The target is a DUF2059 domain-containing protein from Bacteroidales.

Target sequence: MKKIMIMVVLTLFVWVGTKAQTTAPATQPSKEYVETLKKMMQISGADLSFKMVIPQLFAAIKQQLPNIPATDLDAMQKEIEGTALDDLVTLLAPVYEKQLTKADLEEIIKFYETPIGKKLAATQPMIMSMQVAQQWGSYIALKVQKMLQDKSLLPMQ

Starting binder sequence: SEEEEESEEEEEAKRAISENAKFFLDQASKRIRIIRENGGLSDDEEARIIIITLASAAASALLLFFV

Folding the sequences together gives this model.
């Protein structure tokens, strides 16, 4: 039991930490920039997304690895729920800062504070459907296959 | 009412997020079945790959919402 818990924690830590801890930038964004980026992500829907996604991740881990004690999984889930957004913001901040200033982030926040911005944030999950994305990908693949067949570059079927 | 309409809108958003997460996690489960069928991994190696595969699927679901 302790071996399985240590293995799960180390595996999750290695996955999350390998990209963040091996790429220490020479310049780190200011605390004000990081806080502003976090606010922008929260107002655009990050809190709800984490709330809905993280429990499903741990449910899937439990299904695939049933030997992990449920109490250990629950403790791991609670820790991840408390840290995941801050960890993501920390990784994104130097990437965002190359493209957008703090003032730019504040303009985006101002947009999301308007009635239409709030509506966009609330409805974006319903618009951004992976079922539609997969349907589009399948349609494109079939079109490419037909074009190749018409040019005698793939077998007919 | 506005409170009733807002609550229904919030519940729709929760379902949509959950459906997208389920899509990625179901795809990850298919890859895990292939990994198990191939064999050749210790229990520790298999568990690590399963966790990484599931965590990557969850990350993909989250990235849909962030520019």
């Amino acid at each position: 039991m302790k071996k399985i818990m240590i293995m799960v924690v180390l595996t999750l830590f290695v996955w999350v930490g390998t990209k963040a801890q091996t790429t220490a930038p020479a310049t780190q964004p200011s605390k004000e920039y990081v806080e502003t980026l976090k606010k922008m992500m929260q107002i655009s829907g990050a809190d709800l997304s984490f709330k809905m996604v993280i429990p499903q991740l741990f449910a899937a881990i439990k299904q695939q690895l049933p030997n992990i004690p449920a109490t250990d999984l629950d403790a791991m889930q609670k820790e991840i729920e408390g840290t995941a957004l801050d960890d993501l913001v920390t990784l994104l901040a130097p990437v965002y800062e190359k493209q957008l200033t703090k003032a730019d982030l504040e303009e985006i926040i101002k947009f999301y504070e308007t009635p239409i911005g709030k509506k966009l944030a609330a409805t974006q999950p319903m618009i951004m459907s992976m079922q539609v994305a997969q349907q589009w990908g399948s349609y494109i693949a079939l079109k490419v296959q037909k074009m190749l067949q018409d040019k005698s570059l793939l077998p007919m079927q | 009412s506005e409170e009733e309409e807002e609550s229904e809108e919030e519940e729709e958003a929760k379902r949509a997020i959950s459906e997208n997460a389920k899509f990625f996690l179901d795809q990850a489960s298919k890859r895990i079945r292939i990994i198990r069928e191939n064999g050749g991994l210790s229990d520790d190696e298999e568990a690590r790959i399963i966790i990484i595969t599931l965590a990557s699927a969850a990350a993909s679901a989250l990235l849909l919402f962030f520019v």

The structures and effects described here are a model's predictions, plausible but not verified by measurement.

The first step makes two replacements in the binder's second helix, R48E and L54G. R48 has no lasting contact with the target, while L54 rests against target A60, I61 and Q64. Computed binding goes down sharply, and the binder can no longer be placed reliably. Glycine removes a nonpolar side chain and tends to loosen a helix, although the charge reversal may also contribute. The starting sequence remains the working design.

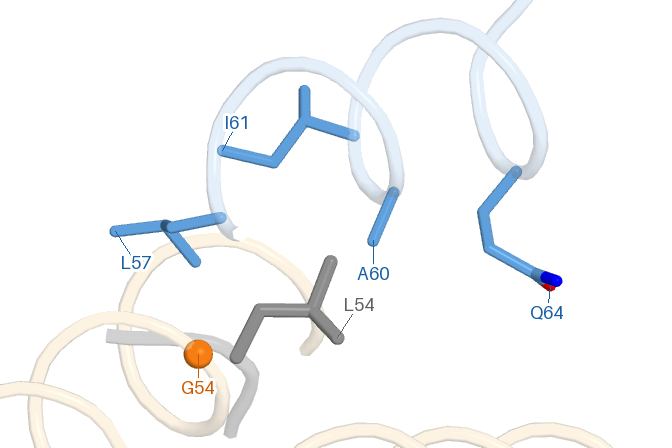
L54G beside target L57, A60, I61 and Q64, with the old side chain gray, the new one orange and target residues blue. Only one of the repeated predictions is pictured each time, with dashes for its possible hydrogen bonds; some don't hold up in repeat predictions, and the text doesn't count them.

A16L and R36N alter the first helix, where A16 touches target P125 and M126, and R36 hydrogen-bonds to the side chain and backbone of target Q64. The variant is predicted to bind far worse and is set aside. No dependable bound arrangement emerges. Leucine may crowd a close approach, and asparagine may be too short to reach arginine's partner.

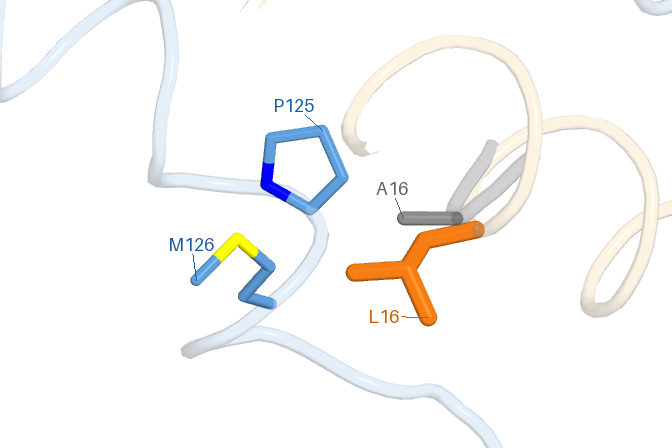
A16L with target P125 and M126.

The next step pairs D44N with L54A in the second helix. D44 has no regular partner, and L54 covers target A60, I61 and Q64. Predicted affinity falls steeply, and the working design stands. The binder's placement is again uncertain. Since alanine favors helices, the loss of leucine's bulk is a plausible common cause here and with glycine, though neither was tried alone.

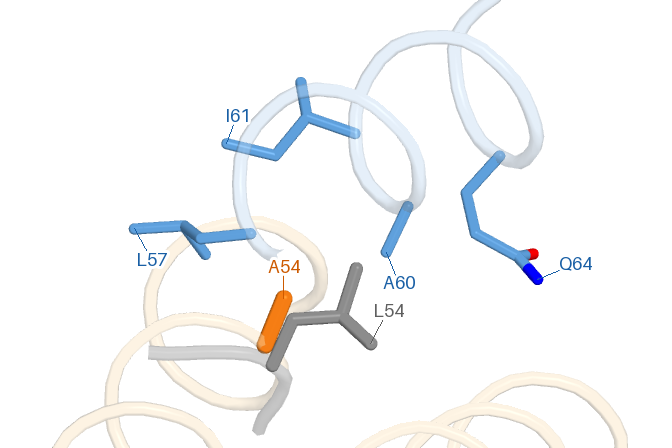
L54A with target L57, A60, I61 and Q64.

L25V and I50L change one residue in each helix. L25 lies against target Q56, and I50 against target Q64 and L65. Computed binding goes down by a wide margin, so neither is kept. There is no trustworthy complex to explain the loss. Both replacements preserve nonpolar character but move a branch point, which suggests that shape matters at one or both sites.

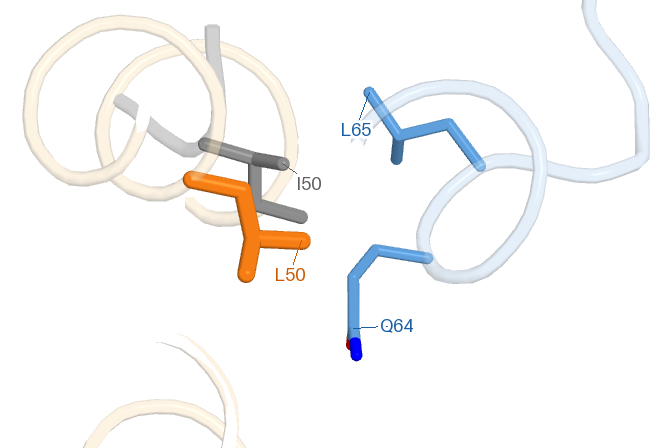
I50L beside target Q64 and L65.

K14V and Q27T both lie in the first helix. K14 leans on target L48 and M52, close to the like charge of target K51, and Q27 grazes target Q134. This pair is predicted to bind worse and is dropped. Valine keeps only the M52 contact, and threonine has no steady partner. Any relief from repulsion may be outweighed by lost packing, since lysine's long stem is itself a useful nonpolar surface.

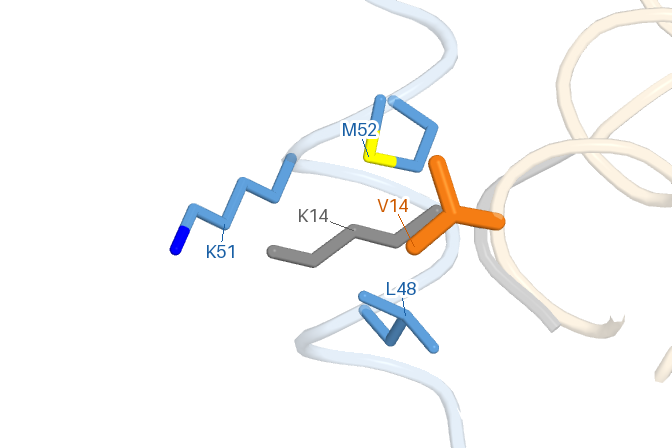
K14V with target L48, K51 and M52.

I51L and S60K follow in the second helix. I51 touches target L12 and L65, while S60 makes no consistent contact. Predicted affinity rises, and both replacements enter the working design. L51 now sits against target I61 and L65, and K60 brushes target L12 and W15. Leucine may fit better into the patch that binder L54 also uses, and lysine favors a helix more than serine does, but their contributions cannot be separated.

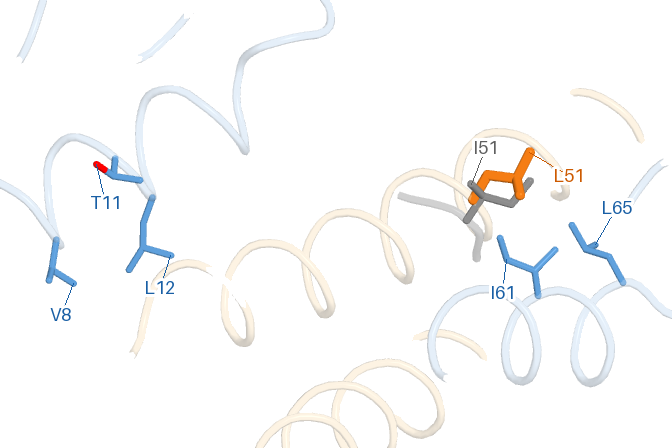
I51L among target V8, T11, L12, I61 and L65.

On this background, S56F and L64Q modify the same helix. S56 now has no steady partner, and L64 lies against target M128 and M130. Computed binding is essentially unchanged, and the pair is not adopted. The phenylalanine finds nothing to hold. The new glutamine keeps the M130 contact and hydrogen-bonds to the backbone of M128, while binder S18 loses a hydrogen bond to target Q56, so gains and losses may cancel.

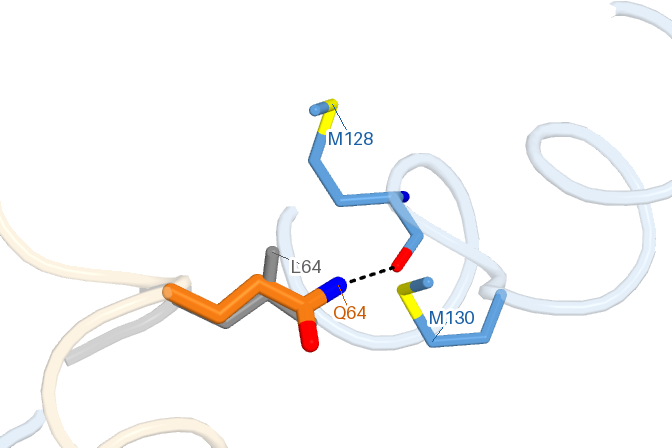
L64Q beside target M128 and M130.

Another second-helix step combines A59M and F65M. A59 only skims target L12, whereas F65 rests on target Q124 and P125. Predicted affinity holds about level, leaving the working design as it is. M59 reaches target L88, and M65 shifts to target G45 and S49. Flexible methionines appear to trade one set of contacts for another of similar worth.

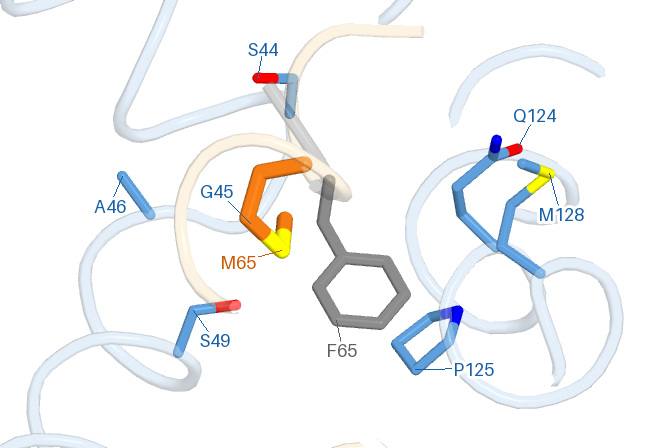
F65M with target G45, S49, Q124, P125 and their neighbors.

L51Y is then tried with L64Q. Binder L51 contacts target I61 and L65, and binder L64 contacts target M128 and M130. The variant is predicted to bind worse and is discarded. Tyrosine leaves its predecessor's patch for target V8, and glutamine retains only M130. L64Q was tolerated in an earlier pairing, which hints that the ring is too large for leucine's site, although this time the glutamine also lacks its hydrogen bond.

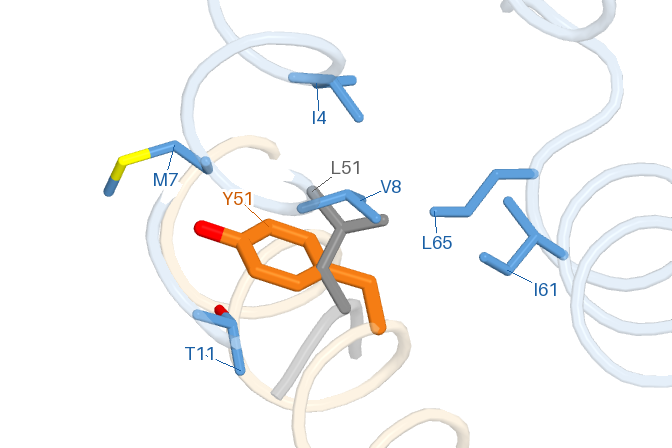
L51Y among target I4, M7, V8, T11, I61 and L65.

R36H and A55V involve both helices. R36 supplies the hydrogen bonds to target Q64, and A55 lightly touches target L57. Computed binding goes down, and the working design is retained. Valine settles against L57, but histidine has no stable contact. Binder A13 also loses target M126, and binder L51 loses target L65. The added packing probably cannot repay these losses, and histidine lacks arginine's reach.

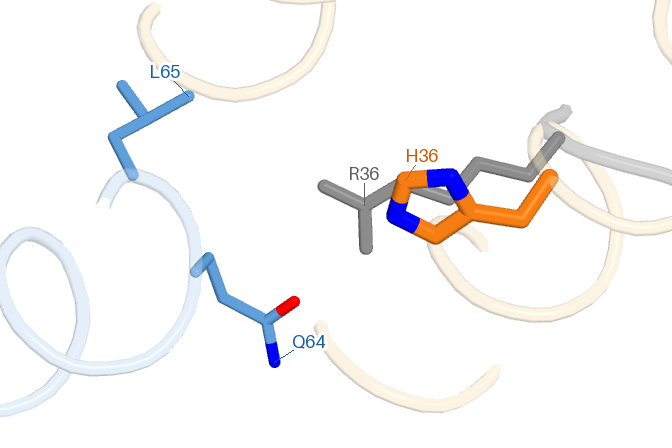
R36H near target Q64 and L65.

In the second helix, I50N replaces a residue lying on target L65, and A59L one that just reaches target L12. Predicted affinity falls, so both are left behind. L59 gains target L88, but N50 keeps only a glancing contact with L65. A polar amide is likely a poor partner for that leucine. Together with the I50L step, this suggests that both the shape and the nonpolar character of isoleucine are useful.

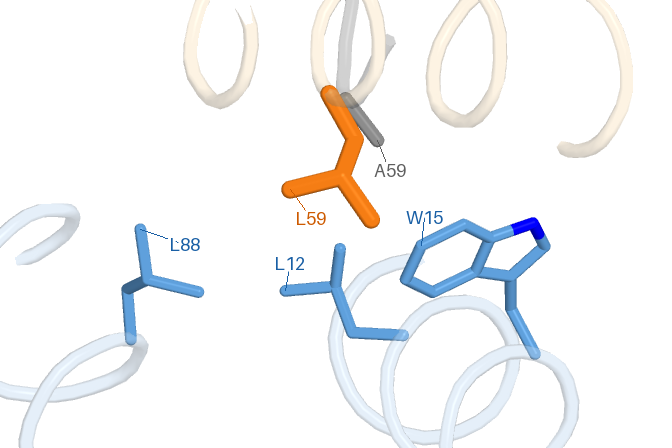
A59L with target L12, W15 and L88.

L64M and V67P sit near the binder's C terminus. L64, in the second helix, touches target M128 and M130. V67, in the terminal loop, touches target Y112 and hydrogen-bonds through its backbone to target Y96. Computed binding goes up, and the working design takes on both. Methionine keeps leucine's partners, while proline keeps valine's and adds target M40, M41 and S44. Its rigid ring may seat the chain end against this wider surface, though methionine could share the credit.

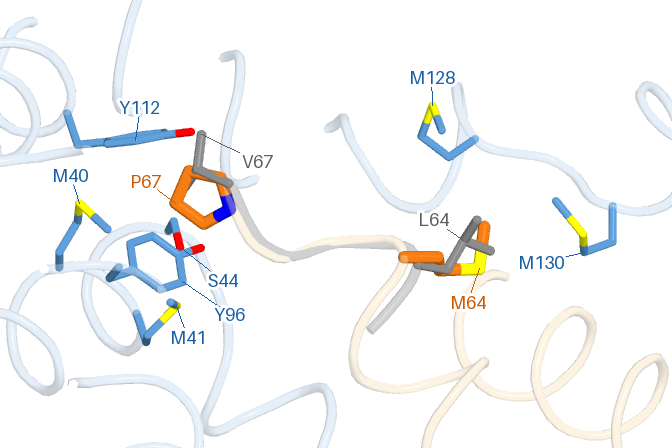
V67P and L64M with target M40, M41, S44, Y96, Y112, M128 and M130.

The next step brings S56M and L62I to the second helix. S56 lacks a regular partner, and L62 nestles against target S49, F50 and V53. The variant is predicted to bind about equally well and is not carried forward. Methionine makes no lasting contact, isoleucine meets the same residues as leucine, and binder A13 shifts from target M126 to P125. Position 62 seems to accept different branching at the same size.

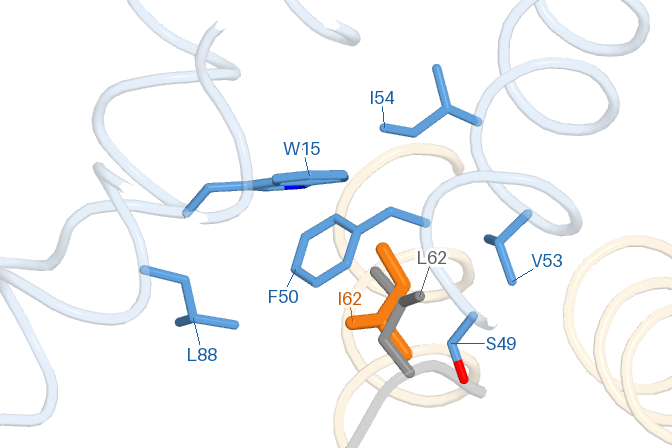
L62I among target W15, S49, F50, V53, I54 and L88.

L62V changes that same neighbor of target S49, F50 and V53, together with K14W, where lysine lies on target L48 and M52 near K51. Predicted affinity falls, and the working design stays. Tryptophan preserves lysine's packing partners, but valine no longer reaches S49. Elsewhere, binder P67 loses target M40, while binder A13 and M64 gain target P125 and S129, respectively. Valine may underfill its site, or the bulky tryptophan may nudge the binder out of position.

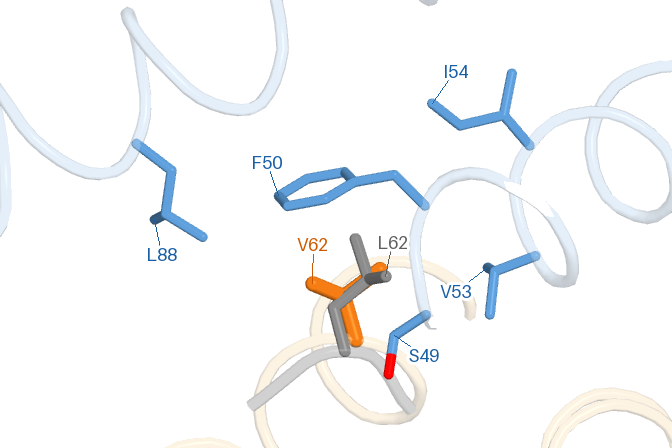
L62V with target S49, F50, V53, I54 and L88.

A21R and A47D put a charge into each helix. A21 is in light contact with target V53 and Q56, as is A47 with target L65. Computed binding goes down steeply, and the pair is rejected. Arginine spreads over target M52, V53 and Q56, aspartate presses on L65, and binder L51 gains target V8. However, binder S18 loses its backbone hydrogen bond to Q56, and binder A13 loses target M126. The new contacts probably come at a high price, because charged groups give up water to lie against largely nonpolar surfaces.

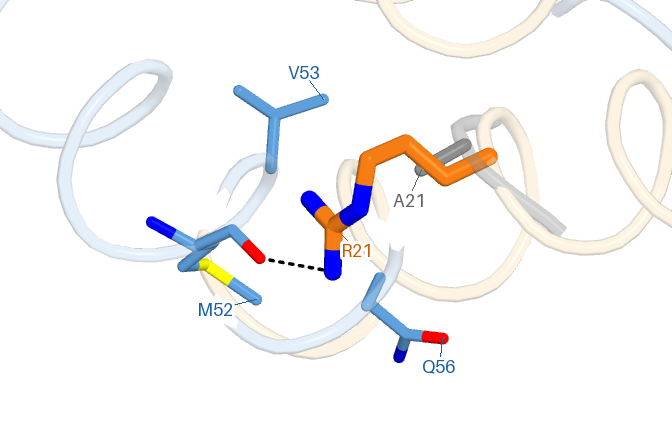
A21R beside target M52, V53 and Q56.

K22R in the first helix accompanies L62F in the second. K22 grazes target Q56, and L62 occupies its site on target S49, F50 and V53. The result is predicted to bind worse and is not kept. Arginine still only grazes Q56. Phenylalanine adds target I54 to leucine's partners, but neighboring binder L63 loses target L88. The ring may overfill the site, consistent with a size preference that isoleucine meets and valine falls short of.

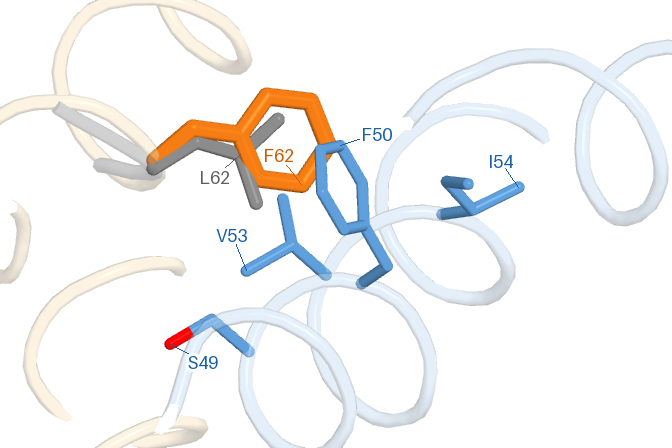
L62F with target S49, F50, V53 and I54.

F23Y and F65M replace an aromatic residue in each helix. F23 rests on target M130, and F65 on target Q124, P125 and M128. Computed binding scarcely moves, and the working design is unchanged. Tyrosine adds target Q134, whereas methionine holds only P125 and binder P67 loses target M40. Both replacements may be tolerated, or a gain at one may mask a loss at the other.

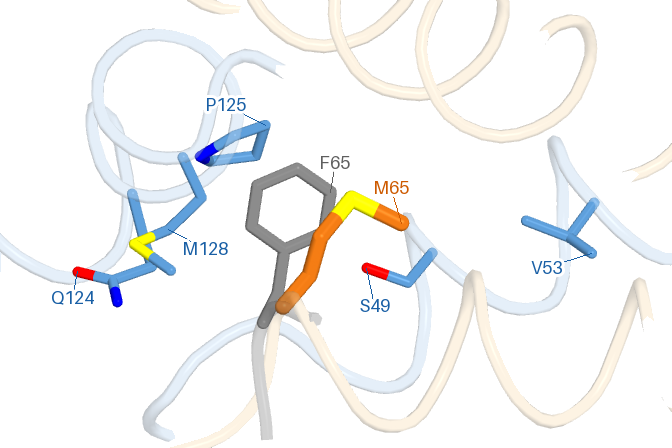
F65M among target S49, V53, Q124, P125 and M128.

A28S changes a first-helix residue with no steady contact, and L54K changes the leucine on target A60, I61 and Q64. Predicted affinity falls sharply, and neither is retained. The variant has no reliable placement from which to read contacts. Lysine would bring a charge to a mostly nonpolar patch, so the result, like those with glycine and alanine, fits a need for uncharged bulk at position 54.

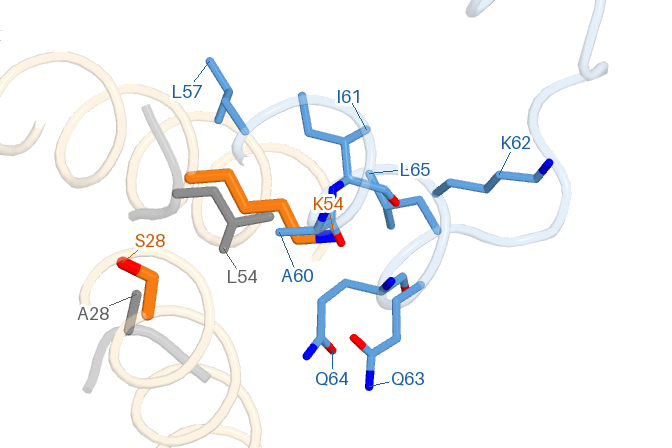
L54K and A28S, with the variant laid onto the earlier design's pose, near target L57, A60, I61, Q64 and L65.

I17A in the first helix comes with L63I in the second. I17 spans target L48, S49, M52 and P125, and L63 touches target L88. Computed binding goes down, and the pair is set aside. Alanine loses S49, and isoleucine at 63 has no steady partner. Binder K14 and F66 also lose target L48 and A46, respectively. Binder N20 gains a hydrogen bond to the target P125 backbone, and binder A21 and L25 gain target V53 and L57, but these adjustments apparently do not make up for the lost packing.

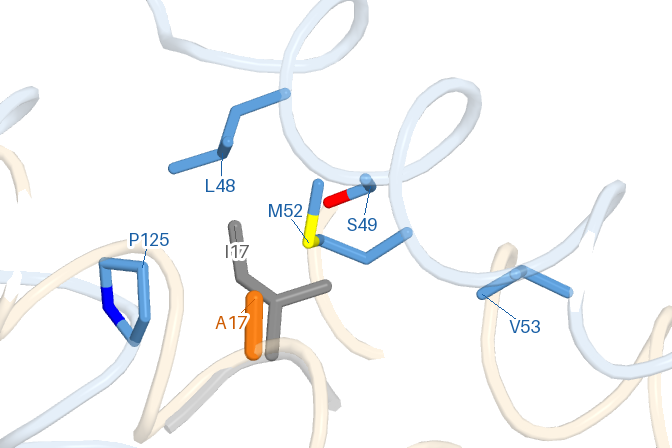
I17A with target L48, S49, M52, V53 and P125.

The best design overall carries I51L, S60K, L64M and V67P. It is predicted to bind better than the starting binder, and its interface is modelled with confidence.

Final binder sequence: SEEEEESEEEEEAKRAISENAKFFLDQASKRIRIIRENGGLSDDEEARIILITLASAAAKALLMFFP

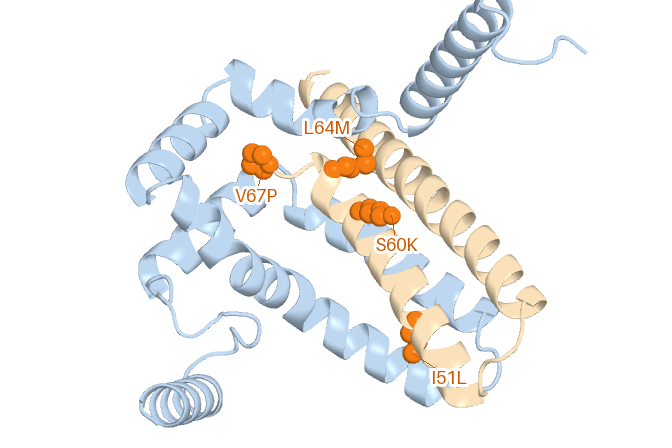
The whole final complex, with the target pale blue, the binder pale orange and side chains that differ from the start shown as orange spheres.

The predictions favor a binder that covers this target's nonpolar patches with closely sized side chains, although paired replacements make each positional preference an inference. Against the target stretch from A60 to L65, they favor isoleucine at binder position 50 and leucines at 51 and 54, with arginine at 36 reaching target Q64. Every variant lacking L54 is predicted to bind far worse. Against target S49, F50 and V53, binder position 62 suits leucine or isoleucine, with leucine at 63 reaching target L88.

Along the first helix, the favored design keeps K14 and I17 on target L48 and M52, and small residues at 16 and 21. Binder S18 hydrogen-bonds to target Q56, and binder N20 to the backbone of target M128 and M130. At the binder's C terminus, M64 and F65 cover the region around target M128, F66 lies among target M41, A46, F50, L88 and L92, and P67 meets target M40, M41, S44 and Y112. Positions 23, 56, 64 and 65 appear to allow some variety.

The predictions discourage shrinking the main nonpolar side chains, putting rings at 51 or 62, and placing charged or polar groups at 21, 47, 50 or 54. They also discourage adding a contact at the expense of those already made nearby.